The starting design is an antibody Fv, a heavy-chain and a light-chain variable domain, aimed at a PepSY domain-containing protein from a Chloroflexota bacterium. The target sequence used here may be just one domain of it. Every pose and every binding outcome below is computed, not measured.

Target: MLTVDEARNVAEVFLQDKYYNSKIHFLNNRLITRNNAQIYELHGAMNMRSHGVFDRFIIDKAANKYLFRIEIDAKEGYVVNYELT

Starting design: VH: EVQLVESGAEVKKPGSSVKVSCKASGGLSKSDIITWVRQAPGQGLEWVGGFILLLGRANYAQKFQGRVTITADESTSTAYMELTSLTSEDTAVYYCARAKVYSTRALDPWGQGTLVTVSS VL: DIQLTQSPSSLSASVGDRVTITCQASQDISSYLNWYQQKPGKAPNLLIYDASSLHTGVPSRFRGSGSGTDFTFTISSLQPEDIATYYCQQGRNRRFTFGQGTRLEIK

Here is the predicted structure of the unmutated complex.
């Protein structure tokens, strides 16, 4: 079974692979059971950088902040489900 | 884009060992599982084992347990498979391939394969 | 270890035919089954992942379906370039396995 730190690492690399140059901050977690499988439910925030072409000022866009919920299979490390808001 | 490039063909004597390398041109990621799959002449694909970078651990097919070692060096972006106590039954093409730890473990990409020939 | 059994072991079909290959797992693997095509002298190529998802660049005539223990791979209209051996592979756990392969020939 993965530790909670290992599950966070899986979630982080999944989000970073999917959302280039993202920064991941974990807020909370819990271990739940669904269909006889244990799942880490992880919550956090993700900041994404984007840069406009031909912008006279380079500004990090705060509007690219997301809250996430991600479910990691506790035994095998699969991403079962995820949501961004 | 990741490309996997394997070391060259090897001719080995029975009882010896072989170590095949697999270099990831785009680098290795913690999310990677570097796997080894072999194919004897005229035969099907046979999973040998894999190294899970995130966990720093290898898993091996039962058939190879005790005589295979799979490692990875993230700093050089290279994985290795060493097989000991070789017999003629180990003559095969050895492929490396990548999976993602969070996925269905589909293997993509594959290396070009390394022919290992074991003969007297 | 989870055993995968492919059927048939070989088949011969004409251009334009529908081809069906099955893969049966010895235990429930959910949707964690992948399909590969291998041409002689080449590394395998991923066709389908997660039982039914088409890999990037793969022609739409290839389709996968199934879950649990029973999986199906279909070529809707066989083309000459589809001569190959096809493999299923499970990634449900950390000890991957392959089916024995299905050799496809064109009549």
């Amino acid at each position: 079974m993965l530790t909670v730190d290992e599950a966070r690492n899986v979630a982080e690399v999944f989000l970073q692979d999917k959302y280039y140059n993202s920064k991941i901050h974990f807020l909370n977690n819990r271990l739940i059971t669904r269909n006889n499988a244990q799942i880490y439910e992880l919550h956090g925030a993700m900041n994404m950088r984007s840069h406009g072409v031909f912008d006279r000022f380079i500004i990090d866009k705060a509007a690219n902040k997301y809250l996430f919920r991600i479910e990691i299979d506790a035994k095998e490390g699969y991403v079962v489900n995820y949501e961004l808001t | 884009e990741v490309q996997l490039v394997e070391s060259g063909a090897e001719v080995k004597k029975p009882g010896s060992s072989v170590k095949v390398s697999c270099k990831a041109s785009g680098g290795l990621s913690k999310s990677d599982i570097i796997t080894w799959v072999r194919q004897a002449p005229g035969q099907g694909l046979e999973w040998v084992g894999g190294f899970i970078l995130l966990l720093g651990r290898a898993n091996y097919a039962q058939k190879f347990q005790g005589r295979v070692t799979i490692t990875a060096d993230e700093s050089t972006s290279t994985a290795y498979m060493e097989l000991t106590s070789l017999t003629s039954e180990d003559t095969a093409v050895y492929y490396c391939a990548r999976a993602k730890v969070y996925s269905t473990r589909a293997l993509d990409p594959w290396g070009q394969g390394t022919l290992v020939t074991v003969s007297s | 270890d989870i055993q995968l059994t492919q059927s048939p072991s070989s088949l011969s079909a004409s251009v334009g035919d529908r081809v069906t290959i099955t893969c049966q797992a010895s235990q429930d693997i959910s949707s964690y089954l992948n399909w590969y095509q291998q041409k002689p002298g080449k590394a395998p190529n991923l066709l389908i992942y997660d039982a039914s998802s088409l890999h990037t660049g793969v022609p739409s005539r290839f389709r996968g379906s199934g879950s649990g223990t029973d999986f199906t791979f279909t070529i809707s209209s066989l083309q000459p370039e589809d001569i190959a051996t096809y493999y299923c592979q499970q990634g449900r756990n950390r000890r991957f396995t392959f089916g024995q392969g299905t050799r496809l020939e064109i009549k």

Residue numbers simply count along each chain as shown, so they are not a standard antibody numbering scheme.

The binder sits over a helical face of the target (Glu6, Asn9, Val10, Val13, Phe14, Asp17) and a neighboring loop (Lys75 to Val79). The heavy-chain covers the helices. Its Leu54 packs on target Asn9 and Val10, Leu55 on Glu6, and Arg57 forms a salt bridge with Glu6. Ser31 and Lys100 both engage target Asp17, while Tyr102 reaches into the middle of the site. The light-chain mostly follows the loop around target Tyr78.

The first design combines heavy-chain Tyr102 to Gly with light-chain Asn93 to Lys. Tyr102 packs on target Val13, Phe14, Asp17 and Val79, hydrogen-bonds to Asp17, and pairs backbone to backbone with Val79. Asn93 gives a backbone hydrogen bond to target Tyr78. Against the parent, the pair is predicted to leave a much poorer binder. The new pose is too uncertain to read contacts from. Glycine has no side chain to fill the space of a tyrosine, which is a likely factor, though the lysine may contribute too.

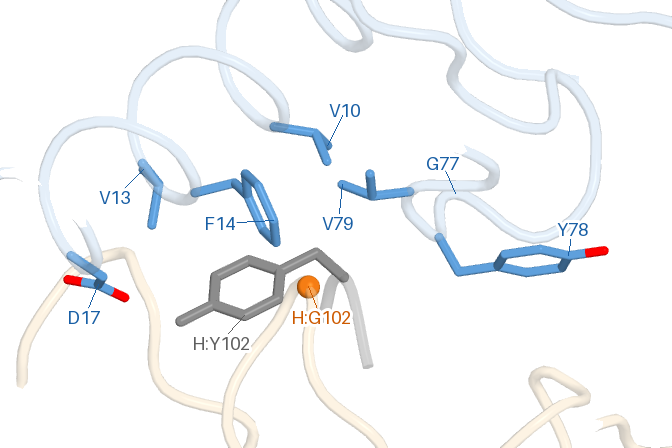
Heavy-chain Tyr102 to Gly near target Val13, Phe14, Asp17 and Val79, with the old side chain in gray, the new one in orange and the target's residues in blue. Here and below, any dashes link polar atoms that lie close in one sampled model; a bond that most other predictions lack is treated as absent in the text.

Next come heavy-chain Ser103 to Met and light-chain Tyr32 to Leu, on the same parent. Ser103 makes only marginal contact with target Tyr78, while Tyr32 packs against it. The predicted verdict is destabilizing for binding, by a plain margin. The model doesn't settle on a pose, so the new contacts are unknown. Leucine lacks the aromatic ring that tyrosine offers to Tyr78, which may matter, but the two substitutions can't be separated.

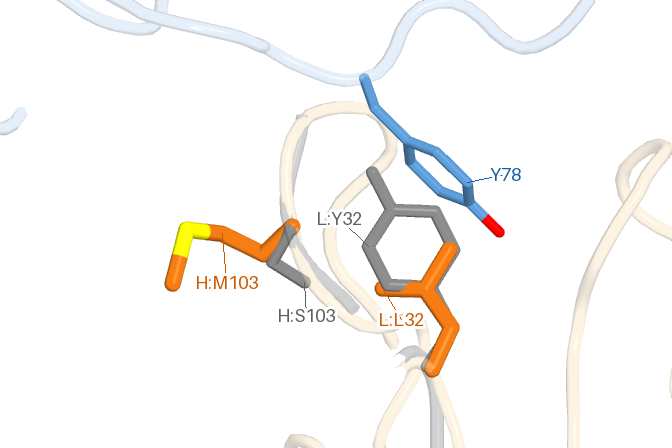
Light-chain Tyr32 to Leu and heavy-chain Ser103 to Met beside target Tyr78.

Heavy-chain Tyr102 to Ala is a single substitution, so it tests that position alone. The residue it replaces has the packing and hydrogen bonds already described around target Val13, Phe14, Asp17 and Val79. With alanine there, the binder is expected to bind far less tightly. No trustworthy contacts can be listed for the variant. The plain inference is that a small methyl group can replace neither the ring nor the hydroxyl.

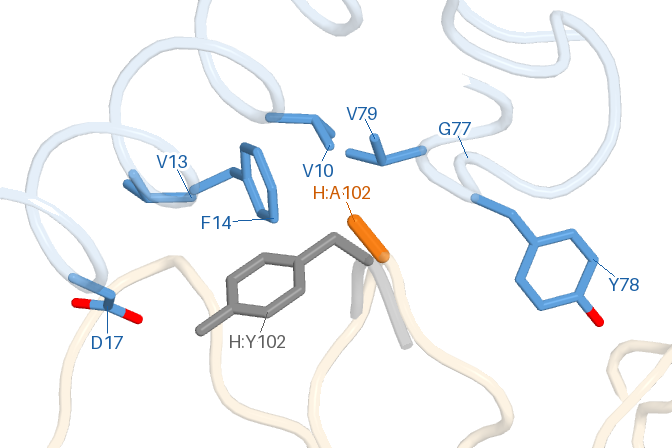
Heavy-chain Tyr102 to Ala, laid onto the earlier design's pose, with target Val13, Phe14, Asp17 and Val79.

The parent is still the starting design when heavy-chain Arg105 to Ile is paired with light-chain Gly91 to Leu. The Arg105 side chain hydrogen-bonds to the backbone of target Glu76 and packs on Tyr78; Gly91 offers its own backbone to Tyr78. The double variant shows much poorer predicted binding, again without a dependable pose. Isoleucine can't make the arginine's polar contact, and leucine adds bulk where there was none. Either could be to blame.

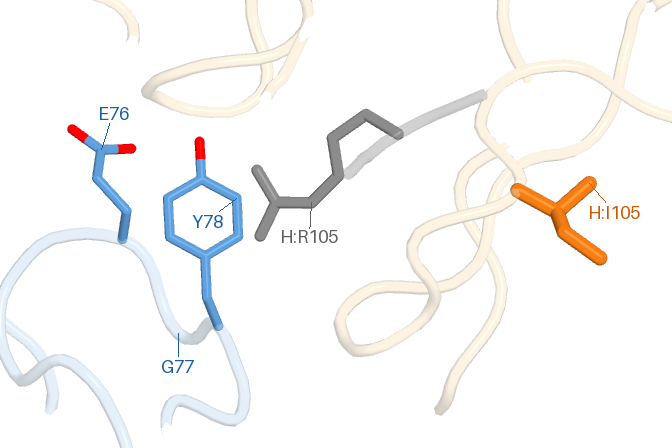
Heavy-chain Arg105 to Ile, laid onto the earlier design's pose, near target Glu76, Gly77 and Tyr78.

Another double takes heavy-chain Leu54 to Ala and light-chain Arg94 to Gly. Leu54 packs on target Asn9 and Val10. Arg94 hydrogen-bonds to the backbone of target Lys75 and forms a salt bridge with Glu76. Predicted binding to the target drops sharply, and the pose is left unresolved. One substitution trims greasy surface and the other removes a charge, so both losses are plausible causes.

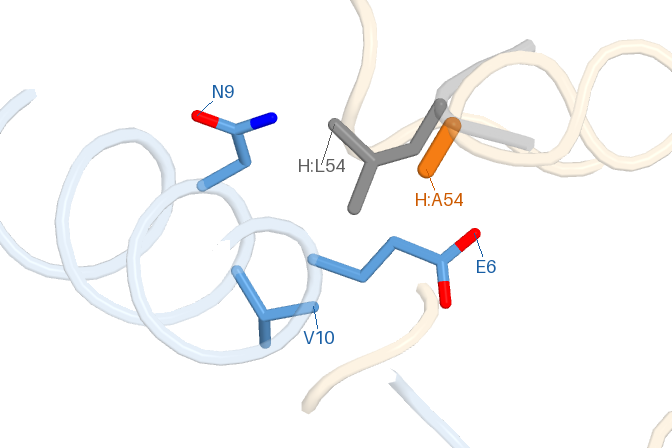
Heavy-chain Leu54 to Ala, laid onto the earlier design's pose, with target Glu6, Asn9 and Val10.

Heavy-chain Lys100 to Asn and Tyr102 to Ser go in together. Lys100 forms a salt bridge with target Asp17, right where Tyr102 also hydrogen-bonds. For this pair against the target, the prediction is strongly unfavorable. The contacts after the change can't be read with confidence. Asparagine is neutral and can't pair with Asp17 as a charge, while serine keeps a hydroxyl but loses the ring.

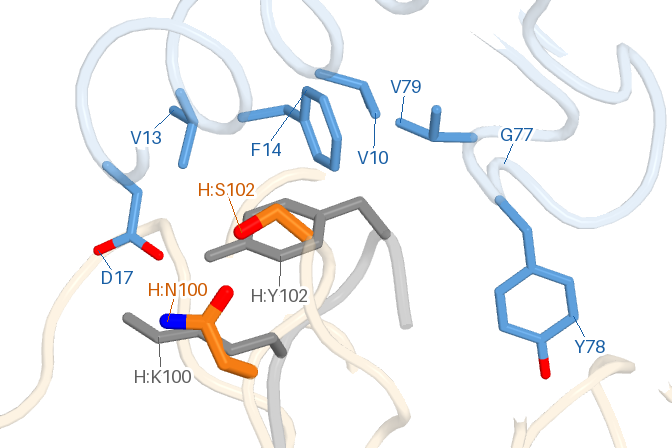
Heavy-chain Tyr102 to Ser and Lys100 to Asn around target Val13, Phe14, Asp17 and Val79.

Heavy-chain Ser31 to Gln is another single substitution. Ser31 is small, packs on target Val13 and hydrogen-bonds to Asp17. Against the parent, the glutamine is predicted to leave a far poorer binder. There is no reliable pose to show where it goes. Glutamine is also polar, so the likelier problem is its extra length in a spot that suits a short side chain.

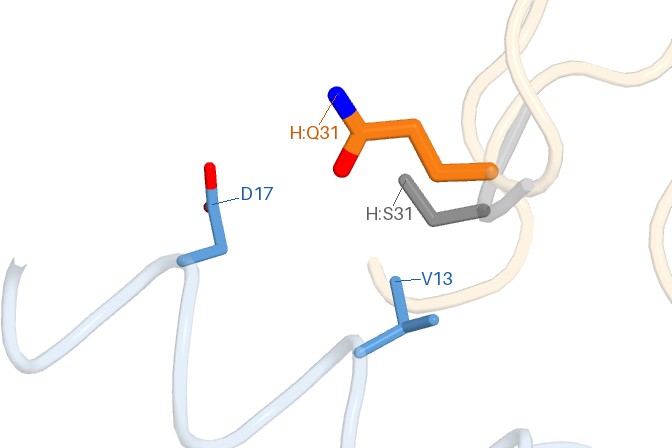
Heavy-chain Ser31 to Gln beside target Val13 and Asp17.

The next design carries heavy-chain Leu55 to Asn and Tyr102 to Val. Leu55 packs on target Glu6, and Tyr102 is still the central residue over Val13, Phe14 and Asp17. The computed verdict is heavily destabilizing for binding, with the interface again undefined. Valine is greasy but has no ring or hydroxyl, which fits the result for alanine alone. What the asparagine does stays hidden behind it.

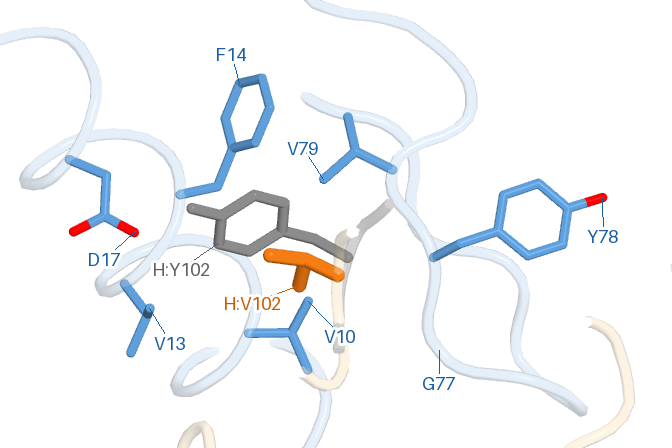
Heavy-chain Tyr102 to Val near target Val13, Phe14, Asp17 and Val79.

A triple follows: heavy-chain Leu55 to Ile, heavy-chain Tyr102 to Phe and light-chain Arg92 to Lys. Arg92 gives a backbone hydrogen bond to target Tyr78; the two heavy-chain residues have the roles above. With all three, the binder is expected to bind much less tightly, and no clear set of contacts emerges. Phenylalanine keeps the ring and drops only the hydroxyl, so losing the bond to Asp17 is a reasonable suspect, but no more than that in a triple.

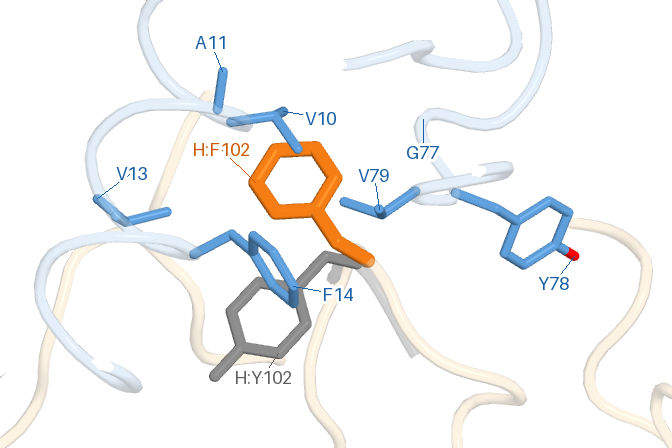
Heavy-chain Tyr102 to Phe, laid onto the earlier design's pose, with target Val13, Phe14, Tyr78 and Val79.

Now two light-chain substitutions, Tyr32 to Arg and Asn93 to Phe, still on the starting design. Tyr32 packs on target Tyr78, and Asn93 touches Tyr78 through a backbone hydrogen bond. The double variant shows much better predicted binding and becomes the parent. Arg32 still packs on Tyr78, Phe93 packs on Glu76, and neighboring Arg92 now packs on Tyr78. Backbone hydrogen bonds from Gly91 and Arg92 disappear, so the gain isn't a simple matter of more contacts. The larger side chains may cover the loop better, but the credit can't be divided.

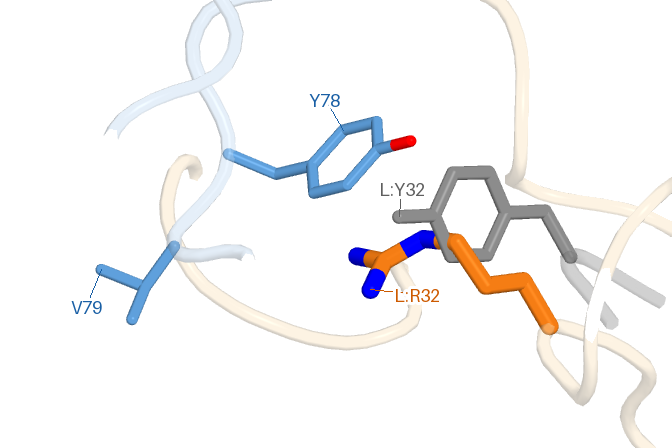
Light-chain Tyr32 to Arg with target Tyr78 and Val79.

On this new parent, light-chain Arg92 to Ser is made alone. Arg92 packs on and hydrogen-bonds to target Tyr78. Predicted binding rises, by a plain margin, and this design is carried forward. Ser92 itself makes only slight contact with Glu76. Around it, heavy-chain Arg105 adds a hydrogen bond to the backbone of target Gly77, light-chain Arg32 reaches Glu76, and Phe93 reaches Leu2. Some packing on Tyr78 and Val79 is lost. A smaller residue may give its neighbors room to settle.

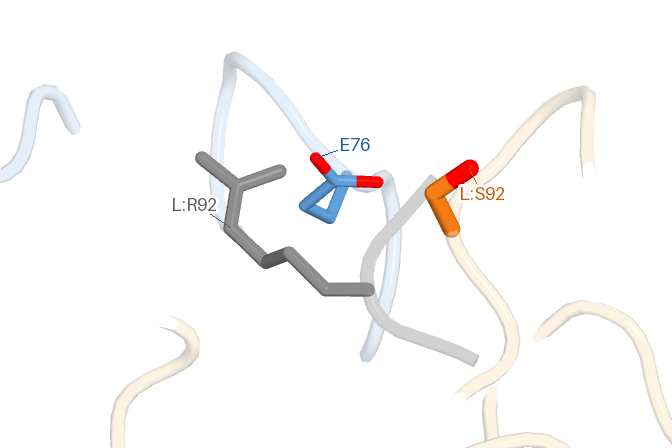
Light-chain Arg92 to Ser near target Glu76, with the old binder laid onto the new pose.

Next is a triple: heavy-chain Arg105 to Tyr, light-chain Ser92 to His and light-chain Arg94 to Lys. In the parent, the Arg105 side chain hydrogen-bonds to the backbone of target Glu76 and Gly77, Ser92 does little, and Arg94 forms a salt bridge with Glu6. For this combination against the target, the prediction is very unfavorable, so the parent stays. The new contacts can't be trusted. Losing Arg105 is a fair suspect, since lysine at 94 at least keeps the positive charge.

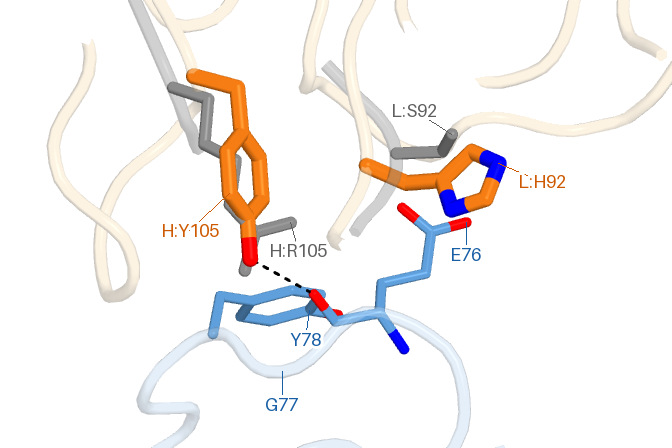
Heavy-chain Arg105 to Tyr and light-chain Ser92 to His around target Glu76, Gly77 and Tyr78.

Another triple takes heavy-chain Leu55 to Phe with light-chain Gln27 to Thr and Ser31 to Asn. In the parent, Leu55 only grazes target Glu6, Gln27 only grazes Lys75, and light-chain Ser31 has no lasting contact. Against the parent, this set is predicted to leave a better binder, and it is carried forward. Phe55 packs on Glu6 and Val10, while Thr27 and Asn31 hold no steady contact. The salt bridge from light-chain Arg94 to Glu6 goes. The broad aromatic surface of Phe55 is the likeliest source of the gain, though nothing isolates it.

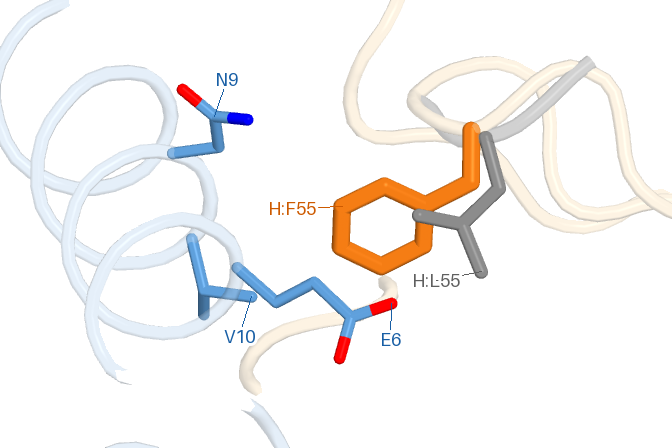
Heavy-chain Leu55 to Phe with target Glu6, Asn9 and Val10.

Light-chain Phe93 to Trp is tried alone on that parent. Phe93 packs on target Leu2 and Glu76 and gives a backbone hydrogen bond to Glu76. The predicted verdict is neutral for binding, so the parent keeps its phenylalanine. Trp93 holds those contacts and adds Val10 and Gly77, and heavy-chain Phe55 also touches Asn9. The contacts don't explain why this extra reach brings no gain; perhaps phenylalanine already covers what matters.

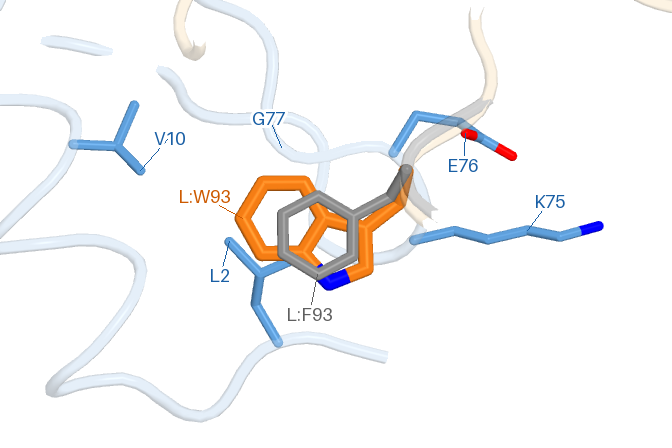
Light-chain Phe93 to Trp among target Leu2, Val10, Glu76 and Gly77.

The next triple is heavy-chain Lys100 to Ile, heavy-chain Tyr102 to Phe and light-chain Phe93 to Met. Lys100 has its salt bridge with target Asp17, Tyr102 its packing and hydrogen bond there, and Phe93 its contacts with Leu2 and Glu76. With these changes, the binder is expected to bind far less tightly. Here the pose is readable. Ile100 has no steady contact, Phe102 keeps its packing on Val13, Phe14 and Asp17 but not the side-chain hydrogen bond, and Met93 loses Leu2. Heavy-chain Ser31 also loses its bond to Asp17. The shared thread is that Asp17 is left without its polar partners, a likely but unisolated cause.

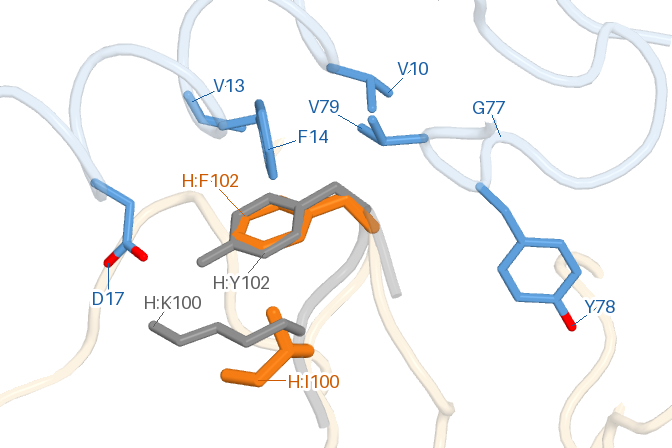
Heavy-chain Tyr102 to Phe and Lys100 to Ile around target Val13, Phe14, Asp17 and Val79.

The best design overall is therefore the parent of those last two, with heavy-chain Phe55 and light-chain Thr27, Asn31, Arg32, Ser92 and Phe93. It is predicted to bind far better than the starting design.

Final design: VH: EVQLVESGAEVKKPGSSVKVSCKASGGLSKSDIITWVRQAPGQGLEWVGGFILLFGRANYAQKFQGRVTITADESTSTAYMELTSLTSEDTAVYYCARAKVYSTRALDPWGQGTLVTVSS VL: DIQLTQSPSSLSASVGDRVTITCQASTDISNRLNWYQQKPGKAPNLLIYDASSLHTGVPSRFRGSGSGTDFTFTISSLQPEDIATYYCQQGSFRRFTFGQGTRLEIK

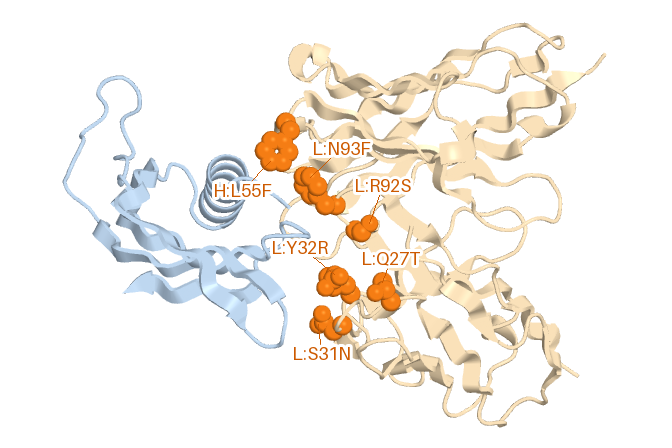
The whole final complex, with the target in pale blue, the binder in pale orange and the side chains that differ from the start as orange spheres.

So what does this target want? The predictions favor a heavy-chain that satisfies Asp17 while filling the greasy patch beside it. Tyr102 is the clearest anchor: alanine alone is costly, and glycine, serine, valine and phenylalanine all appear in much poorer combinations. Keep both its ring and its hydroxyl. Keep Ser31 small and polar, since glutamine alone is also costly. A positive charge at Lys100 suits Asp17, though its replacements were only tried alongside changes at Tyr102.

On the helix, greasy side chains at heavy-chain 54 and 55 suit Asn9, Val10 and the flank of Glu6, with phenylalanine looking promising at 55. Arg57, never varied, pairs with Glu6. Along the loop, Arg105 seems worth keeping for its hydrogen bonds to the target backbone, though it was only changed in combinations. For the light-chain, the predictions favor arginine at 32 against Tyr78, a small serine at 92, and a large aromatic at 93, where phenylalanine and tryptophan come out level.

What to avoid is shrinking Tyr102, lengthening Ser31, or stripping the polar partners from Asp17. The evidence on light-chain 91 and 94 is too entangled to support a firm rule.